Mutations at the interface of a nanobody and a HicB-like antitoxin

A tryptophan on a β-strand is the most distinctive residue of the site studied here, which also takes in neighboring strands, loops and a helix. The target is a HicB-like antitoxin domain-containing protein from Burkholderia ambifaria, and the binder is a 120-residue nanobody (VHH). All structures and binding effects are computed estimates that only experiments could confirm.

Target sequence: MSTIMEFPIAIHKDDGSVYGVTVPDIPGVHSWGETIEDAIKNTGVAIASHVKTLIDLGEDAGFTCSTIEELAGKPDYAGAVWALVKVDIPVSRMTGNLKS

Starting nanobody: QVQLVETGGGLVQAGGSLRLSCAASGNILIDNLYGWFRQAPGKQRELVAAIFDLGFTLYADSVKGRFTISRDNTKGSVYLQMNSLKPEDTAVYYCAARSAESPTRFDNYWGRGTQVTVSS

Structure prediction before any mutation:
């Protein structure tokens, strides 16, 4: 059983570097890519892998997903390109704790 | 101030192996995203491999099954084991790190690069 979550991601690029990605709702997840498309794809994989690792470690993997409107108005994100990344979050660790 | 230093490059025959090492000098950045990029002359730079904070790895399709990224947190070192090398792997290889110091700042650190040349 799984839940699909949509995470806003902020994409920035300095000259001479790669696209960097911040995931505001998941501290500790960062990603990158040579193109915006690659950065989005790599970030989807990074979020899914990060969440799976938290679950495997027995950590809390319940996240609240912000909206782009909430985040894009903040000065800290000025100039960011925004995308939404859908991540399918497995609940296999949680099957013993689920109520039917 | 973090500086990244690559070692282990050189000339190798096709089918051979090399191990690249990347060490951070100055402050050790333990919880960063690390990666290896490569660029051949006149070609676009490409991501080869990345290792994320919690240990997940990501590889370019062209190197999957041949290259392995790893890290040693006690030494602050990142490695790229390159097996079954092909002439098309010839490039300057760059170690890179991404720090999460600010959501609005793009803090990527780059090494100077090490040449890998694969001859037939």
């Amino acid at each position: 059983m799984s839940t699909i979550m949509e995470f806003p991601i902020a994409i920035h690029k300095d000259d001479g570097s790669v696209y960097g990605v911040t995931v505001p709702d998941i501290p500790g997840v960062h990603s990158w890519g040579e193109t915006i498309e690659d950065a989005i794809k790599n970030t989807g994989v990074a979020i899914a892998s990060h969440v799976k690792t938290l679950i495997d470690l027995g950590e809390d993997a319940g996240f609240t997903c912000s909206t782009i409107e909430e985040l894009a108005g903040k000065p800290d994100y000025a100039g960011a390109v925004w995308a939404l990344v859908k991540v399918d979050i497995p609940v296999s660790r949680m099957t013993g704790n689920l109520k039917s | 101030q973090v500086q990244l230093v690559e070692t282990g490059g050189g000339l190798v025959q096709a089918g051979g192996s090399l191990r690249l090492s990347c060490a951070a000098s100055g402050n050790i950045l333990i919880d960063n995203l690390y990666g290896w990029f490569r660029q051949a002359p006149g070609k676009q730079r490409e991501l080869v491999a990345a290792i994320f904070d919690l240990g997940f790895t990501l590889y370019a399709d062209s190197v999957k099954g041949r290259f392995t990224i790893s890290r040693d947190n006690t030494k602050g070192s990142v490695y790229l084991q390159m097996n079954s090398l092909k002439p098309e792997d010839t490039a300057v290889y760059y170690c890179a790190a991404r720090s999460a110091e600010s959501p609005t700042r793009f803090d990527n650190y780059w090494g100077r690069g090490t040449q890998v040349t694969v001859s037939s």

Residues are numbered sequentially along each chain, not by an antibody scheme. The tryptophan is target Trp32, and at the start it is surrounded by binder Leu33, Phe37, Leu47, Ala96 and Arg98. The binder's CDR2 lies along the target helix spanning Asn42 to Thr53, while CDR3 crosses the strands and reaches the loop at target Asp76. Each round mutates the running best, initially the starting nanobody, and is compared with it.

Round 1. F56T+F106I ranks worse. Binder Phe56 in CDR2 lies against target Val45 and Ser49, whereas threonine reaches only Ser49. In CDR3, isoleucine at 106 keeps the contact with target His12 but loses Gly20. Both mutations trade a broad ring for a shorter, branched side chain, and the reduced coverage probably explains the result, although their shares cannot be separated. Neither is kept.

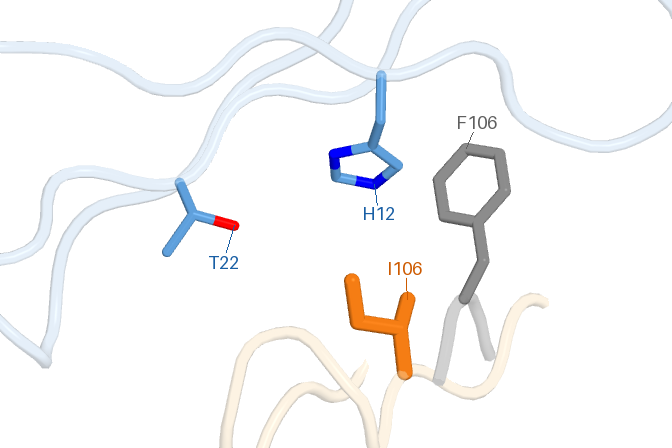
F106I near target His12 and Thr22, with the old binder laid onto the new pose; the old side chain is gray, the new one orange and target residues blue. Each close-up shows one of several predicted models, with close polar atoms joined by dashes; some don't hold up in repeat predictions, and the text doesn't count them.

Round 2. G35L+F106Y is a far poorer predicted binder, and the complex cannot be placed reliably. Binder Gly35 in CDR1 only grazes target Trp32, so leucine may add bulk where there is no room. Tyrosine adds a hydroxyl to the ring at 106, which lay against target His12 and Gly20. Either could be responsible, and the starting design stays.

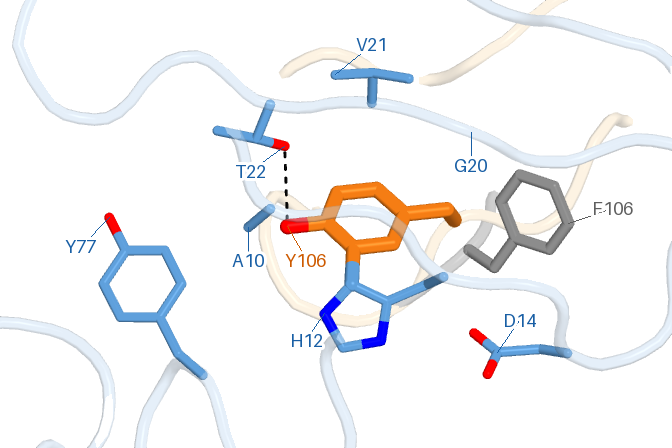
F106Y with target residues including His12, Asp14, Gly20, Thr22 and Tyr77.

Round 3. Y34W+L54Y ranks far lower, again with no dependable binding geometry. Binder Tyr34 in CDR1 has only marginal contact with target Trp32, and binder Leu54 in CDR2 rests on target His50 and Thr53. Both replacements are larger and could crowd the interface or distort their loops, but the pair does not show which matters. Both are discarded.

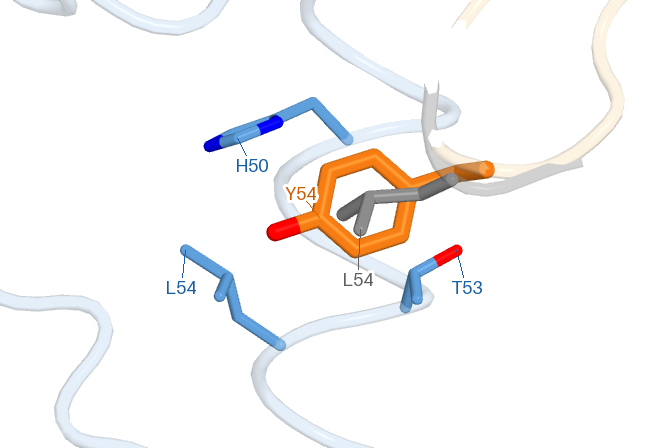
L54Y beside target His50, Thr53 and Leu54.

Round 4. P103R leaves the ranking essentially unchanged. Binder Pro103 in CDR3 hardly reaches target Thr22, while the longer arginine lies against target Pro27. Binder Arg98 gains a salt bridge to target Asp14, but binder Phe37 loses contact with target Glu34. The gains and losses appear to cancel, and the mutation is not adopted.

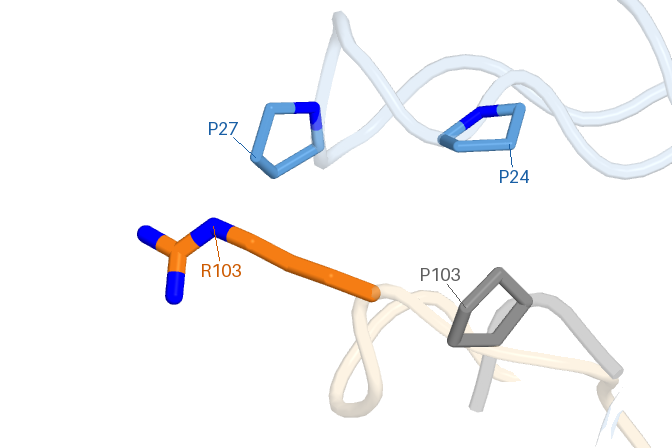
P103R near target Pro24 and Pro27, with the old binder laid onto the new pose.

Round 5. With R98L+P103G, the modelled interface deteriorates. Binder Arg98 in CDR3 stretches across target Gly20, His30 and Trp32 and hydrogen-bonds to Thr22. Leucine retains His30 and Trp32 but lacks the reach and polar tip for the rest. Glycine at 103 makes no lasting target contact and may loosen the loop. Both are plausible costs, and neither mutation is kept.

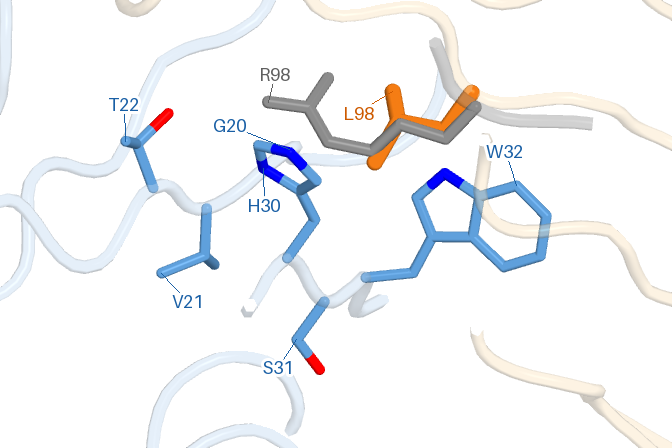
R98L among target Gly20, Thr22, His30 and Trp32.

Round 6. A96G+R98H is computed to be strongly unfavorable, leaving the binder's position uncertain. Glycine removes the methyl group that binder Ala96 sets against target Trp32. Histidine at 98 is shorter than arginine and usually uncharged. The pair may uncover the tryptophan from two directions, and it is dropped.

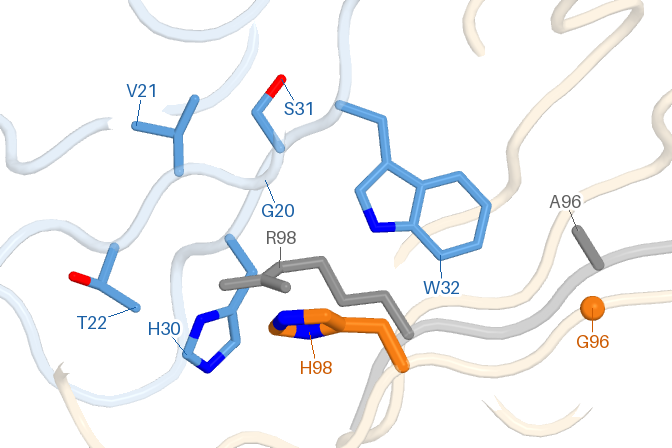
R98H and A96G with target Gly20, Thr22, His30 and Trp32.

Round 7. G35T alone ranks far worse and yields no credible complex. Binder Gly35 makes almost no contact with target Trp32, yet even a modest branched side chain is not tolerated here. The likely explanation is that the position needs empty space or glycine's backbone freedom, which would also fit the leucine of round 2. Glycine stays.

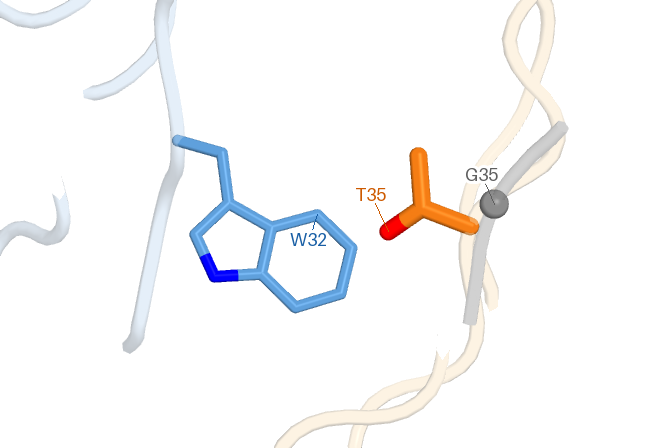
G35T next to target Trp32.

Round 8. L33V+R98L is a much poorer predicted binder, with no well-defined placement. Binder Leu33 in CDR1 covers target His30, Ser31 and Trp32, and binder Arg98 shares His30 and Trp32 with it. Shortening both may strip too much from the same patch. A complex still formed with Leu98 in round 5, which casts suspicion on valine or on the combination. The running best is unchanged.

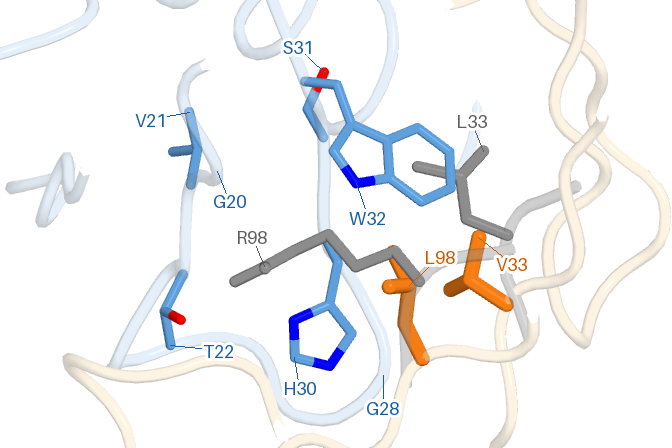
R98L and L33V around target Thr22, His30, Ser31 and Trp32.

Round 9. N108T ranks higher. Binder Asn108 in CDR3 hydrogen-bonds to target Ser17, and threonine gives this up to lie against target Trp32. Nearby, binder Phe106 shifts from target His12 to His30, and binder Arg98 loses its hydrogen bond to target Thr22. Nonpolar contact with the tryptophan, which threonine's methyl group can supply, seems to outweigh the lost polar bonds. This design becomes the running best.

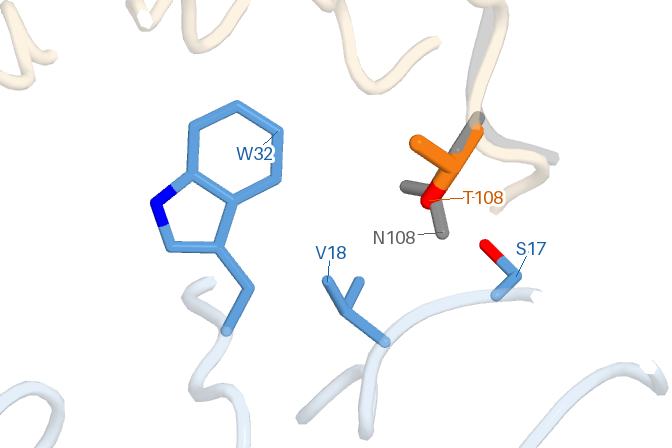
N108T with target Ser17, Val18 and Trp32.

Round 10. The modelled interface improves with F52Y+T104N. In CDR2, binder Tyr52 preserves the phenylalanine's contacts with target Ser31 and Ala46 and adds a hydrogen bond to Ser31. In CDR3, Asn104 hydrogen-bonds to target Asp76 but lacks the threonine's contact with Tyr77. A close approach of like charges, binder Asp107 and target Asp14, also disappears. Any of these changes could contribute, and both mutations are carried forward.

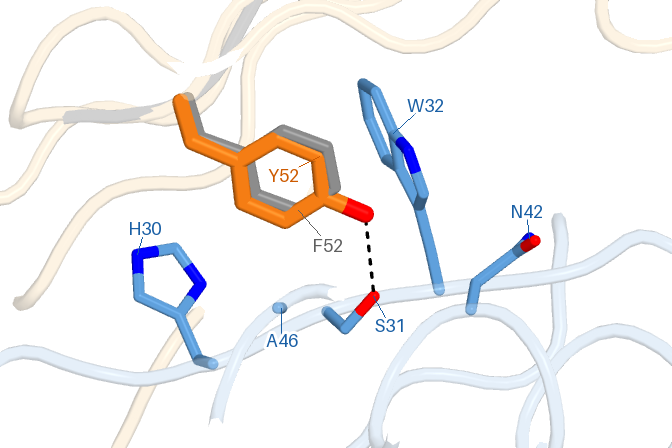
F52Y among target His30, Ser31, Trp32, Asn42 and Ala46.

Round 11. R98L+P103R ranks much lower. In the running best, binder Arg98 forms a salt bridge with target Asp14. Leucine loses this and the contact with target Gly20, while binder Asp107 again comes close to Asp14. Arg103, like the proline it replaces, finds no stable partner on the target. A positive charge at 103 apparently cannot stand in for the one at 98, and the pair is rejected.

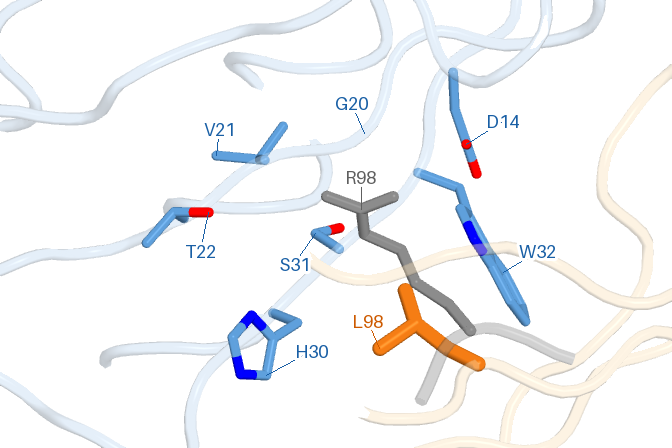
R98L with target Asp14, Gly20, His30 and Trp32.

Round 12. L33I+L58N is computed to be unfavorable. Binder Ile33 touches target His30, Ser31 and Trp32, just as leucine does. In CDR2, binder Leu58 rests against target Asn42, which the more polar asparagine scarcely reaches, and binder Tyr52 loses its hydrogen bond to target Ser31. The visible losses are in CDR2, pointing toward L58N without isolating it. Neither mutation is retained from this round.

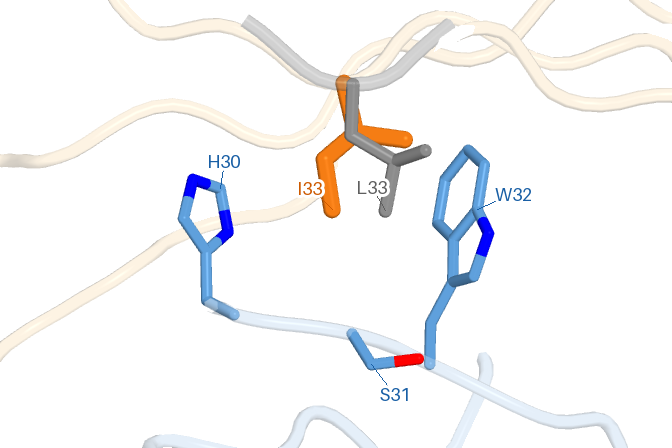
L33I against target His30, Ser31 and Trp32.

Round 13. F56H+F106T makes the modelled interface deteriorate sharply. Binder His56 keeps target Ser49 but loses the nonpolar Val45. Thr106 gives up the phenylalanine's contact with target His30 and only brushes His12 and Asp14. Binder Tyr52 also separates from target Ser31. As in round 1, replacing both phenylalanines with smaller residues is costly, suggesting that at least one large nonpolar ring is needed. Both phenylalanines stay.

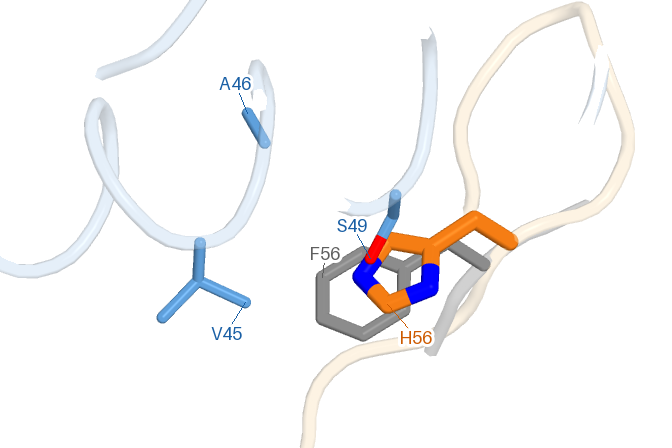
F56H beside target Val45, Ala46 and Ser49.

Round 14. G35E+N104R ranks far worse, and no trustworthy complex emerges. Arginine replaces binder Asn104, which hydrogen-bonds to target Asp76, and might in principle pair with that acid. Glutamate, however, puts bulk and charge at binder position 35, near target Trp32. Given round 7, losing the glycine could be explanation enough, so little is learned about Arg104. Both are discarded.

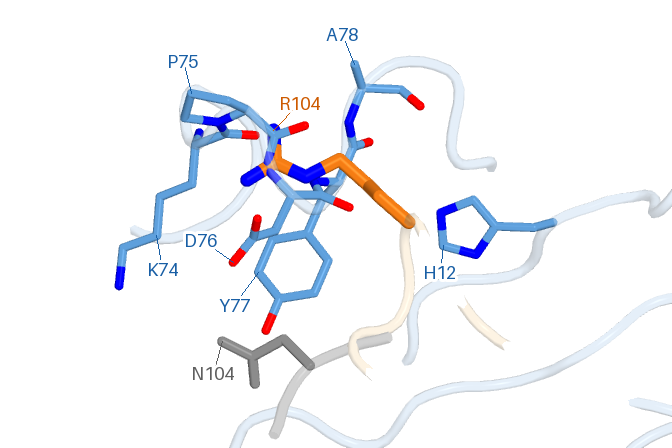
N104R near target Lys74, Asp76 and Tyr77, with the variant laid onto the earlier design's pose.

Round 15. R98L by itself is a poorer predicted binder. Leucine still touches target His30 and Trp32 but loses Gly20 and the salt bridge to Asp14. Binder Phe106 moves onto target Gly20 and Val21, evidently without making up the difference. This isolates the value of arginine, probably owed to its length and charged tip, and suggests that P103R added to the larger decline in round 11. Arg98 is retained.

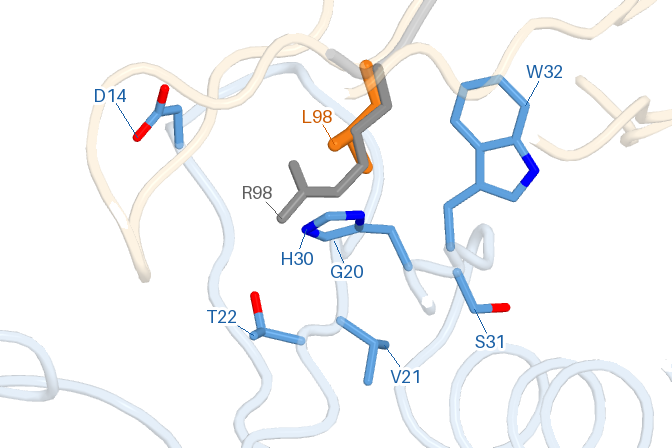
R98L near target Asp14, Gly20, Thr22, His30 and Trp32.

Round 16. N104D ranks about the same. Binder Asn104 touches and hydrogen-bonds to target Asp76, whereas aspartate holds no persistent target contact, as might be expected of one acid facing another. The Asp76 contact therefore seems to matter little. This indirectly favors Tyr52 as the source of the gain in round 10, though F52Y is not tested alone. Asn104 remains.

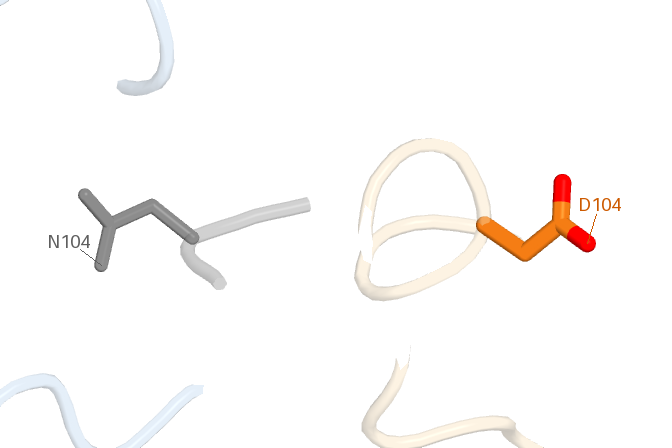
N104D, with the old binder laid onto the new pose and no target residue close enough to be drawn.

Round 17. L54I is computed to be highly unfavorable. Binder Ile54 touches target His50 and Thr53 just as leucine does, so the contacts do not explain the drop. Branching closer to the backbone may strain CDR2 or fit the helix less well. Together with the tyrosine in round 3, this suggests a position sensitive to shape. Leucine stays.

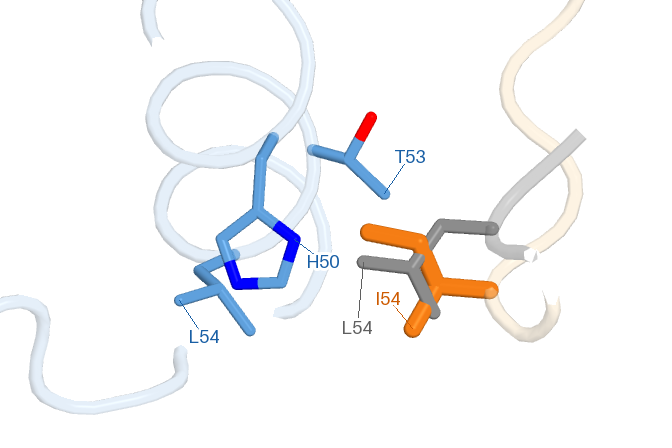
L54I beside target His50, Thr53 and Leu54.

Round 18. N32V+L33I ranks better. Binder Asn32 in CDR1 only skims target His30, and valine has no consistent target contact. Binder Ile33 keeps target His30 and Trp32 but loses Ser31, while binder Asp31 gains contact with target Gly28. The two branched residues may settle CDR1 into a better-fitting shape, although neither can be credited separately. Both are kept.

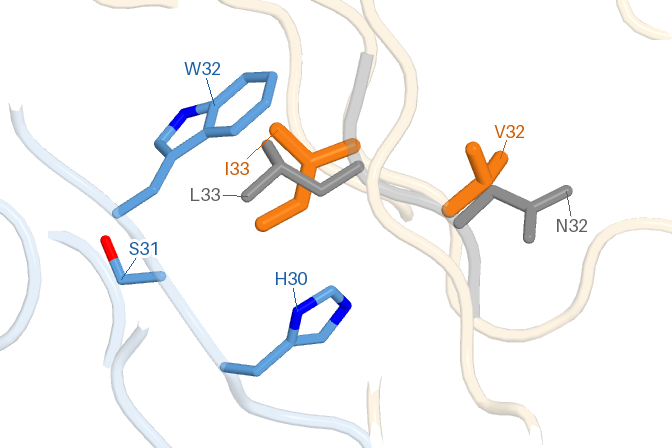
L33I and N32V with target His30, Ser31 and Trp32.

The round 18 design is the best overall. It carries N32V+L33I+F52Y+T104N+N108T, ranks far better than the starting nanobody and has a confidently predicted interface.

Final nanobody: QVQLVETGGGLVQAGGSLRLSCAASGNILIDVIYGWFRQAPGKQRELVAAIYDLGFTLYADSVKGRFTISRDNTKGSVYLQMNSLKPEDTAVYYCAARSAESPNRFDTYWGRGTQVTVSS

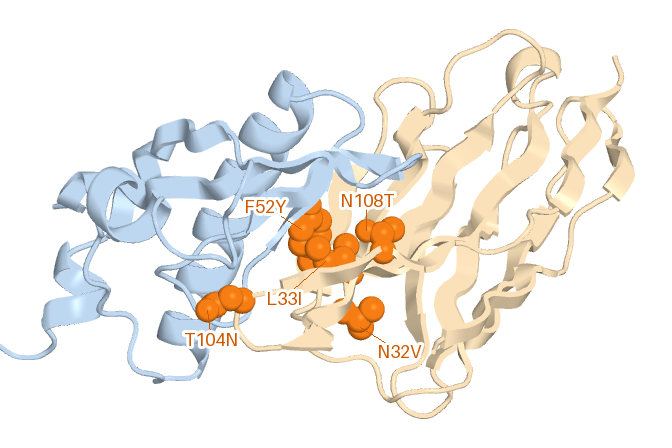
The whole final complex, with the target pale blue, the binder pale orange and side chains that differ from the start shown as orange spheres.

The predictions favor a binder that closely surrounds target Trp32 and covers the nearby His30. In the final design, binder Ile33, Phe37, Ala50, Ala96, Arg98 and Thr108 enclose the tryptophan. Position 33 suits leucine, or isoleucine alongside Val32. Position 98 favors arginine, which spans the strands and pairs with target Asp14. At 108, threonine is preferred to asparagine, and in the final model it also hydrogen-bonds to Asp14. Binder Arg45, never varied, forms a salt bridge with target Glu34.

Along the target helix, the predictions favor large, mostly nonpolar CDR2 side chains: Tyr52 against target Ala46 with a hydrogen bond to Ser31, Leu54 against His50 and Thr53, Phe56 over Val45 and Ser49, and Leu58 at Asn42. Binder Phe106 covers target His30 from CDR3. Of these, only Leu54 is tested alone, so the evidence for the others is less direct. Binder positions 103 and 104 appear more tolerant.

The changes to avoid, by these predictions, are adding a side chain at binder Gly35, shortening Arg98, shrinking Phe56 and Phe106 together, and replacing Leu54, even with its isomer isoleucine.